# Fitting a minibinder to a Desulfomicrobiaceae zinc/iron-chelating domain-containing protein

The surface covered by this minibinder is a patch of strands, loops and helices, where hydrophobic side chains lie among charged ones, several of them arginines. It belongs to a zinc/iron-chelating domain-containing protein from Desulfomicrobiaceae.

Target sequence, possibly a single domain of the protein: MNDPDVCRRCALESPTCCRHAAGEERFCFPLPEAEYQALRAVGVPESAFAEEPNAAAFNTHLARLFPGAPVEAAFPAHGTHRRLATQDGTCTLLTPQGCTLPRAVRPLFCRIYPLWSIHGRLTAFENPTCVAVREAPTPMALCRLLGTDAQRVRAHVHTLRAMLFAEE

Starting binder, 78 residues: MSLVEKAKVFSGLDPDGSSAANRVYEFLKKHEDDLSDEEKERIDALLDIIYDEGASDEEYLRAREELIEYVERLIRER

Predicted complex (target, then binder):
Amino acid sequence: MNDPDVCRRCALESPTCCRHAAGEERFCFPLPEAEYQALRAVGVPESAFAEEPNAAAFNTHLARLFPGAPVEAAFPAHGTHRRLATQDGTCTLLTPQGCTLPRAVRPLFCRIYPLWSIHGRLTAFENPTCVAVREAPTPMALCRLLGTDAQRVRAHVHTLRAMLFAEE
Amino acid sequence: MSLVEKAKVFSGLDPDGSSAANRVYEFLKKHEDDLSDEEKERIDALLDIIYDEGASDEEYLRAREELIEYVERLIRER
């Protein structure tokens, strides 16, 4: 129910998983349509979302996150994707007390950051300014700090892949 | 999983490509065929520790540091 203590401390720090440098919005993780609809259903206003062009850098990094996924088909170069809205690089849903979203409806990427999984192997984003990364310098230590485990992370990444690329 | 694919996972998700882990990946992608069996075996063993969910934090960090140092030396020798 409660967020890990590190998440509350991240709300006071910059940068965080909910914060990017201004002008780096092309690296924000794309919000799957299913998660957008779930957030709208619980009353999150349209102003909490933004459309972002499918820049080459976005497509390149998404392909690294999801090896073998049909990124060009799902995110054509002349198109856009949805993301959470930011102001000066900070997610508009972030407060000094942390994210305003109930954990049950929070996007999966936000729930597992900075953890990731590629080919079933647990890994983590290299972000030396992230409070969680500074306090837990290994992927397994991050799991303990964030109250999760490798199997749950793998399952969430698999679900994200299915939602973004409409794979069976 | 091939040595190059293991290194790709190790490189993390560094979008600008400047990290030491990404240098390991890029080196192996370019030079894997130039490595001796002994060199490949050492890199593979270090990567296996890095992916071992049973490894202690100390074992993980030591293997990571050793792998980065070893590959940086191989890069300088090329």

Every structure and outcome here comes from a computational model, and nothing has been measured in the laboratory. Each round makes an edit to the incumbent, the best design so far, and is judged against it.

## Round 1: E53L

Binder E53, in a loop, rests against target M140 and forms a salt bridge with target R154. With leucine there, predicted binding is essentially unchanged.

L53 settles against target L122 and A150. Binder L13 gains a backbone hydrogen bond to target H61, while binder S11 loses its bond to target R64. The new contacts may simply offset the lost ones, and the starting design remains the incumbent.

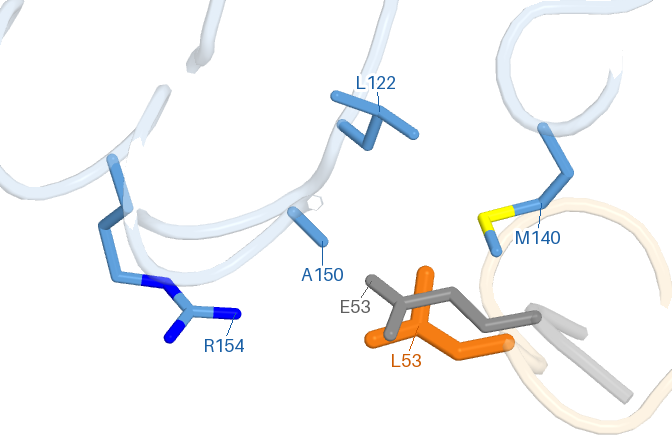
E53L, with the old side chain in gray, the new one in orange, and target L122, M140, A150 and R154 in blue. Here and below, any dashes link polar atoms that lie close in one sampled model; the discussion ignores those that don't recur across predictions.

## Round 2: E5Q

Binder E5, in helix 1, only grazes target H119. Turning its acid into an amide leaves the design about as likely to bind, by the model.

Q5 is equally peripheral, and the hydrogen bond from binder S11 to target R64 again disappears. The charge seems to matter little, and E5 stays.

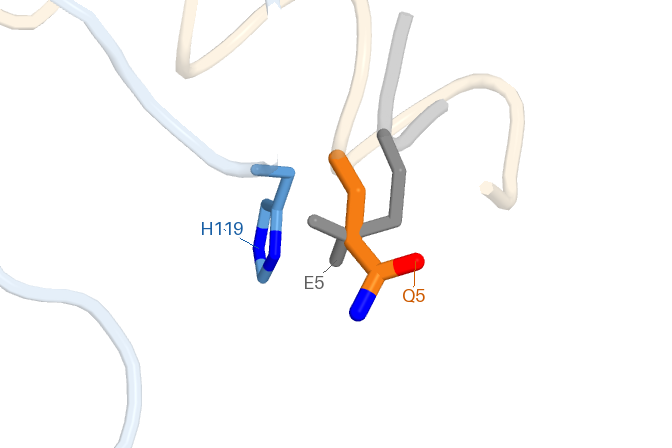
E5Q beside target H119.

## Round 3: Y51L

Binder Y51, in helix 3, lies against target R121. Replacing it with leucine is predicted to improve binding.

L51 hardly reaches that arginine, but binder E53 gains a hydrogen bond to the backbone of target L122. Removing the bulky ring may let the adjoining loop sit more closely on the target's strand. Y51L is carried forward.

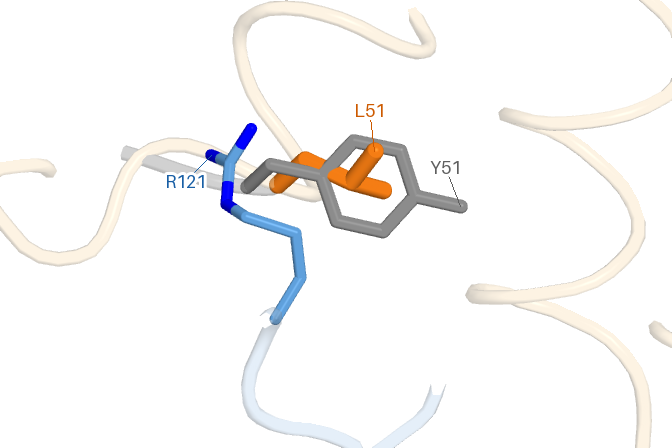
Y51L beside target R121.

## Round 4: R64K

The binder's R64, in helix 4, forms a salt bridge with target E126. The predicted effect of lysine is neutral.

K64 preserves the bridge, although binder S19 loses its hydrogen bond to the same glutamate. Either positive side chain appears to serve, and the incumbent keeps arginine.

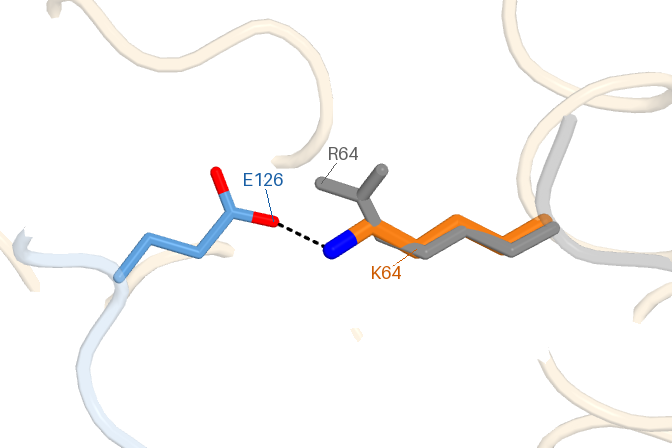
Binder R64K with target E126.

## Round 5: D52K

Binder D52 is a loop residue with no lasting contact with the target. Reversing its charge makes the design less likely to bind, by the model.

K52 finds no steady partner either. Elsewhere, binder V9 comes off target R121, and binder S19 and E53 lose their hydrogen bonds to target E126 and L122, respectively. Lysine may unsettle the loop or be repelled by the target's arginines, but no direct contact explains the result. D52 stays.

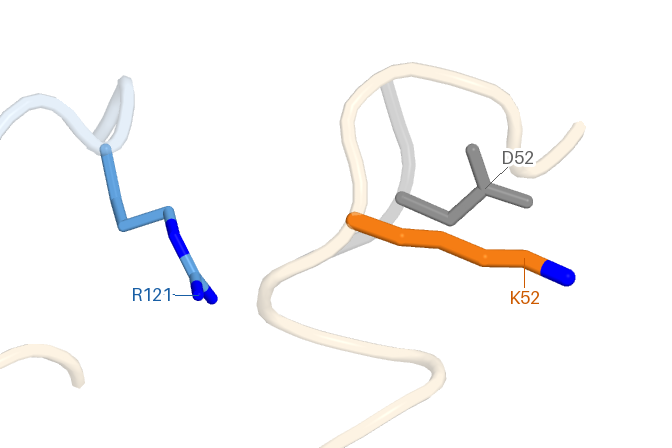
D52K shown with target R121.

## Round 6: Y60R

Binder Y60, in helix 4, sits against target T138 and P139. Arginine in its place is predicted to impair binding severely.

The model cannot place this variant reliably, so its contacts are unknown. Aromatic rings pack well against proline, and a flexible, charged chain is probably a poor substitute. The edit is dropped.

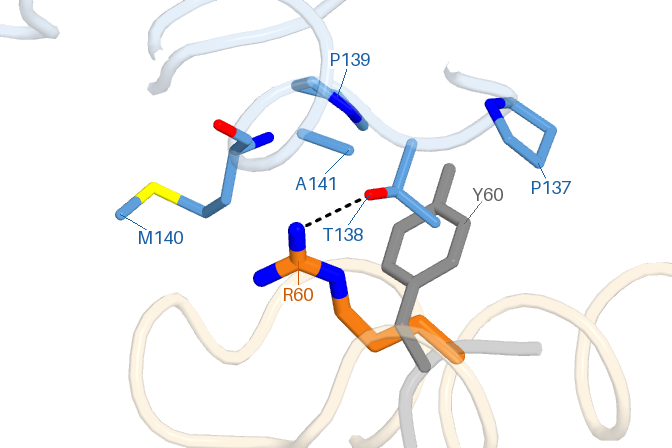
Y60R among target P137, T138, P139, M140 and A141.

## Round 7: D14Y

Binder D14, in a loop, brushes target R64, F125, E126 and N127. Tyrosine makes no appreciable difference to predicted binding.

Y14 skims target P15, Y113, F125, E126 and N127, while binder V9 loses its packing against target R121. There seems to be room for the ring but no snug site for it, and it is not kept.

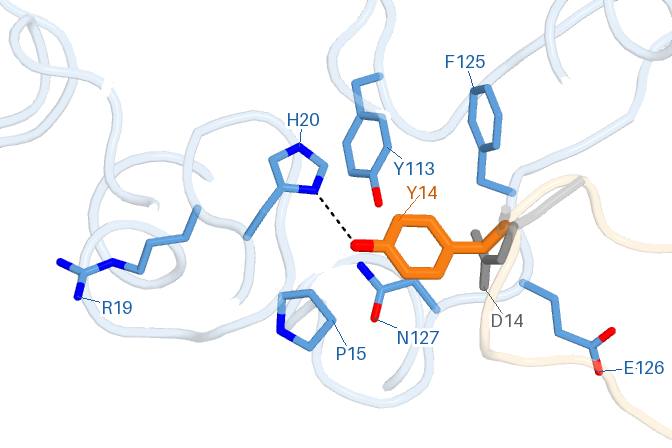
D14Y with target P15, Y113, F125, E126 and N127.

## Round 8: D57E

Binder D57, in helix 4, both packs against and hydrogen-bonds to target T138, and forms a salt bridge with target R144. Glutamate extends the side chain by one carbon, and the predicted effect is negative.

E57 retains the packing and the salt bridge but loses the hydrogen bond. Charge alone appears insufficient: the shorter aspartate probably holds its carboxylate where both partners can use it. D57 stays.

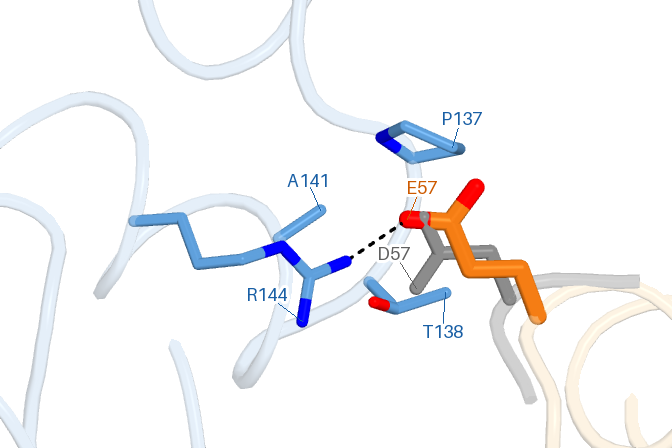
D57E with target P137, T138, A141 and R144.

## Round 9: D57Y

The same binder aspartate, partner to target T138 and R144, now becomes tyrosine. By the model, the design is far less likely to bind.

No dependable bound arrangement emerges. Tyrosine cannot form the salt bridge, and its ring may fit poorly where a short acid sat. The incumbent stands.

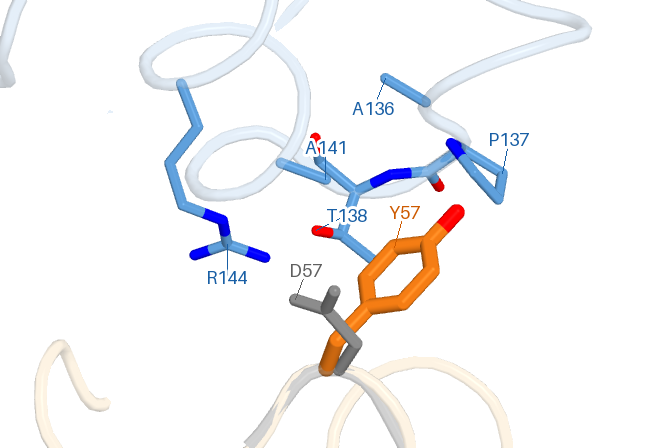
D57Y laid onto the earlier design's pose, with target A136, P137, T138, A141 and R144.

## Round 10: M1I

At the binder's N-terminus, M1 lies against target H119 and R121. Isoleucine is predicted to impair binding.

I1 makes no sustained contact. Binder E5 gains a hydrogen bond to target H119, but binder E53 loses its bond to the target's L122 backbone. The shorter, branched side chain probably lacks methionine's reach and flexibility, so M1 is retained.

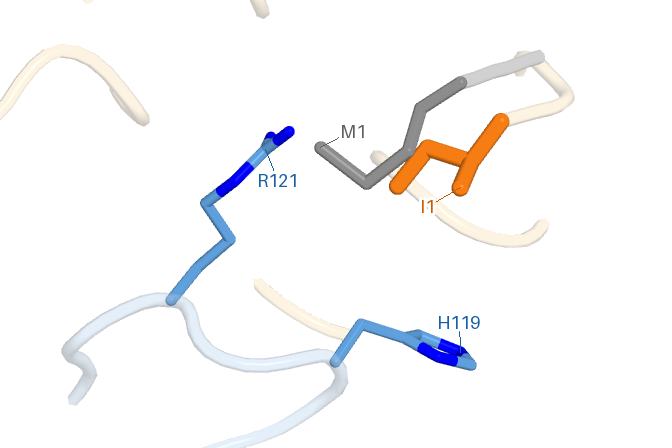
M1I beside target H119 and R121.

## Round 11: L61F

Binder L61, in helix 4, leans on target T138. Enlarging it to phenylalanine has a negative predicted effect.

F61 touches both target P137 and T138, yet binder V9 loses its packing against target R121. The ring may shift the binder enough to cost contact elsewhere, although the same loss is tolerated with D14Y, so the cause is uncertain. L61 stays.

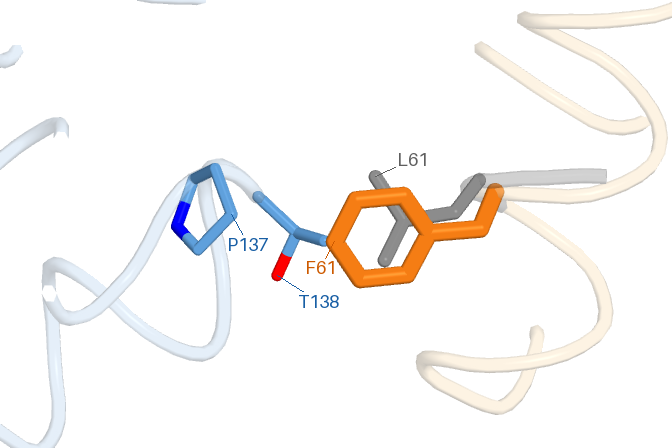
L61F with target P137 and T138.

## Round 12: D14N

Binder D14, in light contact with target R64, F125, E126 and N127, now becomes its neutral amide. The design is more likely to bind, by the model.

N14 packs against target E126 and hydrogen-bonds to its backbone. Asparagine can donate a hydrogen bond and carries no negative charge to repel the glutamate, and both features plausibly help. Tyrosine also removes the charge, without benefit, which points to the new bond and closer fit. The incumbent becomes Y51L+D14N.

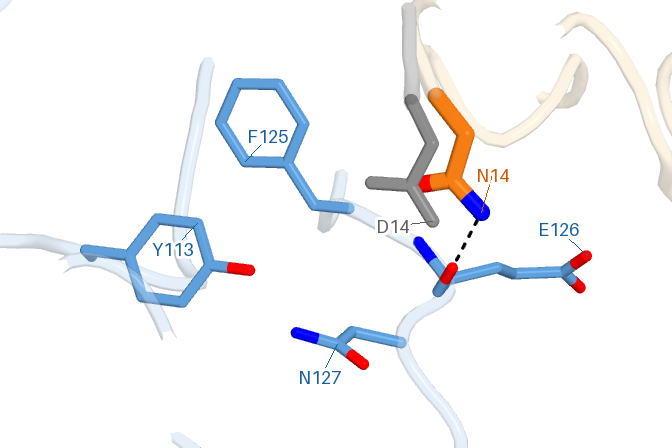
D14N with target Y113, F125, E126 and N127.

## Round 13: Y60R

In the updated incumbent, binder Y60 still covers target T138 and P139, and arginine is tried again. The predicted effect is strongly negative.

As before, the model finds no convincing placement. D14N apparently cannot make up for the missing ring, and Y60 stays.

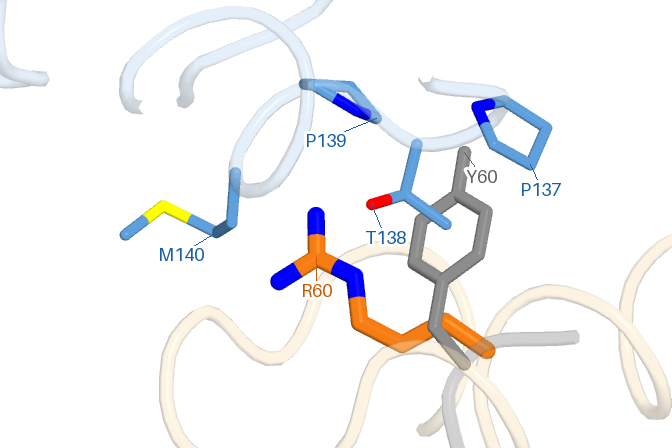
Y60R with target P137, T138, P139 and M140.

## Round 14: K8L

Binder K8, in helix 1, rests against target I118. Exchanging it for leucine is predicted to improve binding.

L8 keeps that contact and adds target R64 and P67. Binder N14 no longer packs against target E126, and binder S19 loses its hydrogen bond to it. Leucine probably suits the nonpolar isoleucine and proline, and it removes a positive charge near a target arginine. The incumbent becomes Y51L+D14N+K8L.

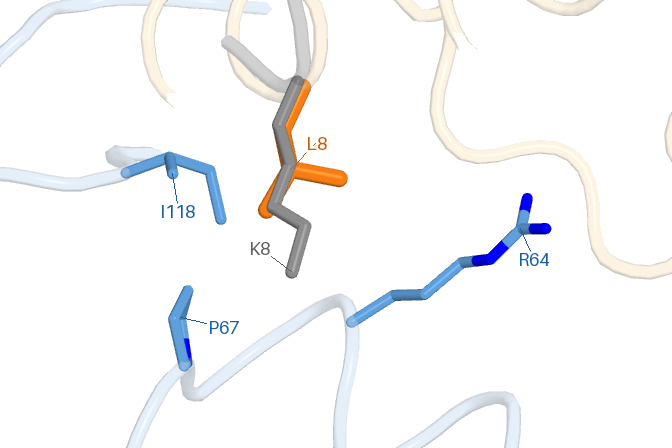
K8L among target R64, P67 and I118.

## Round 15: G12K

Binder G12, in a loop, shares a backbone-to-backbone hydrogen bond with target E126. Giving it a lysine side chain makes binding less likely, by the model.

K12 keeps the bond and adds packing against that glutamate, so the contacts do not explain the decline. Glycine may permit a loop shape that is strained with lysine. G12 stays.

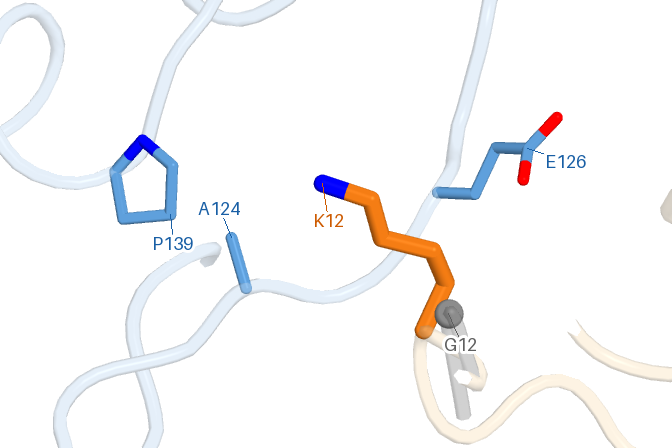
G12K with target A124, E126 and P139.

## Round 16: D57F

Phenylalanine replaces binder D57, which is hydrogen-bonded to target T138 and paired with target R144. It is predicted to impair binding greatly.

F57 still touches the threonine but makes neither polar interaction. Binder E53 lets go of target L122 and binder L61 of target P137, although binder S19 regains its bond to target E126. Together with the glutamate and tyrosine results, this suggests that the site needs both negative charge and a short reach. The edit is dropped.

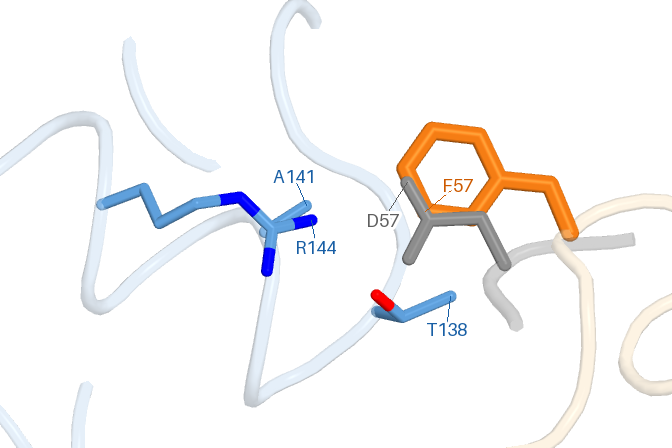
D57F with target T138, A141 and R144.

## The resulting design: Y51L+D14N+K8L

The best design overall carries Y51L+D14N+K8L. By the model, it is far more likely to bind than the starting design, and its interface is predicted with confidence.

Final sequence: MSLVEKALVFSGLNPDGSSAANRVYEFLKKHEDDLSDEEKERIDALLDIILDEGASDEEYLRAREELIEYVERLIRER

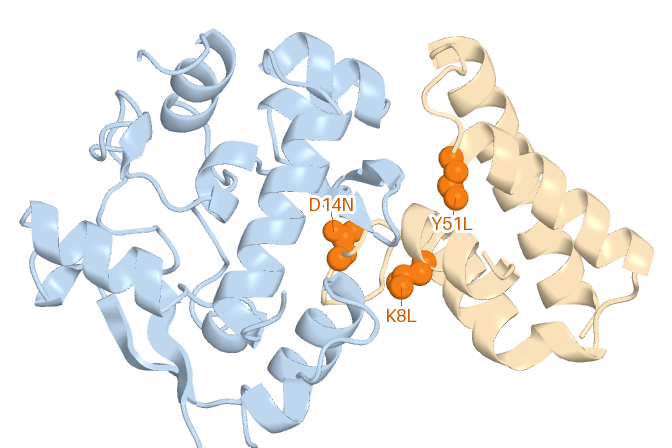
The whole final complex, with the target in pale blue, the binder in pale orange, and the side chains changed by Y51L+D14N+K8L as orange spheres.

## What this target wants from a binder

The predictions depend most sharply on binder helix 4. They favor aspartate at 57 to engage target T138 and R144, tyrosine at 60 against target T138 and P139, and leucine over phenylalanine at 61. At binder position 64, either arginine or lysine can pair with target E126.

Elsewhere on the binder, they favor leucine at 8 against target R64, P67 and I118, asparagine at 14 to bond with the target's E126 backbone, and leucine over tyrosine at 51. Methionine at 1, glycine at 12 and aspartate at 52 each do better than the one alternative tried, while E5Q and E53L are tolerated.

The predictions argue against lengthening the acid at binder position 57 or replacing it with a ring, and against putting lysine at 12 or 52 or arginine at 60. Extra contact alone brings no assured gain: the modelled interface favors side chains whose size, charge and hydrogen bonding match the surface beside them.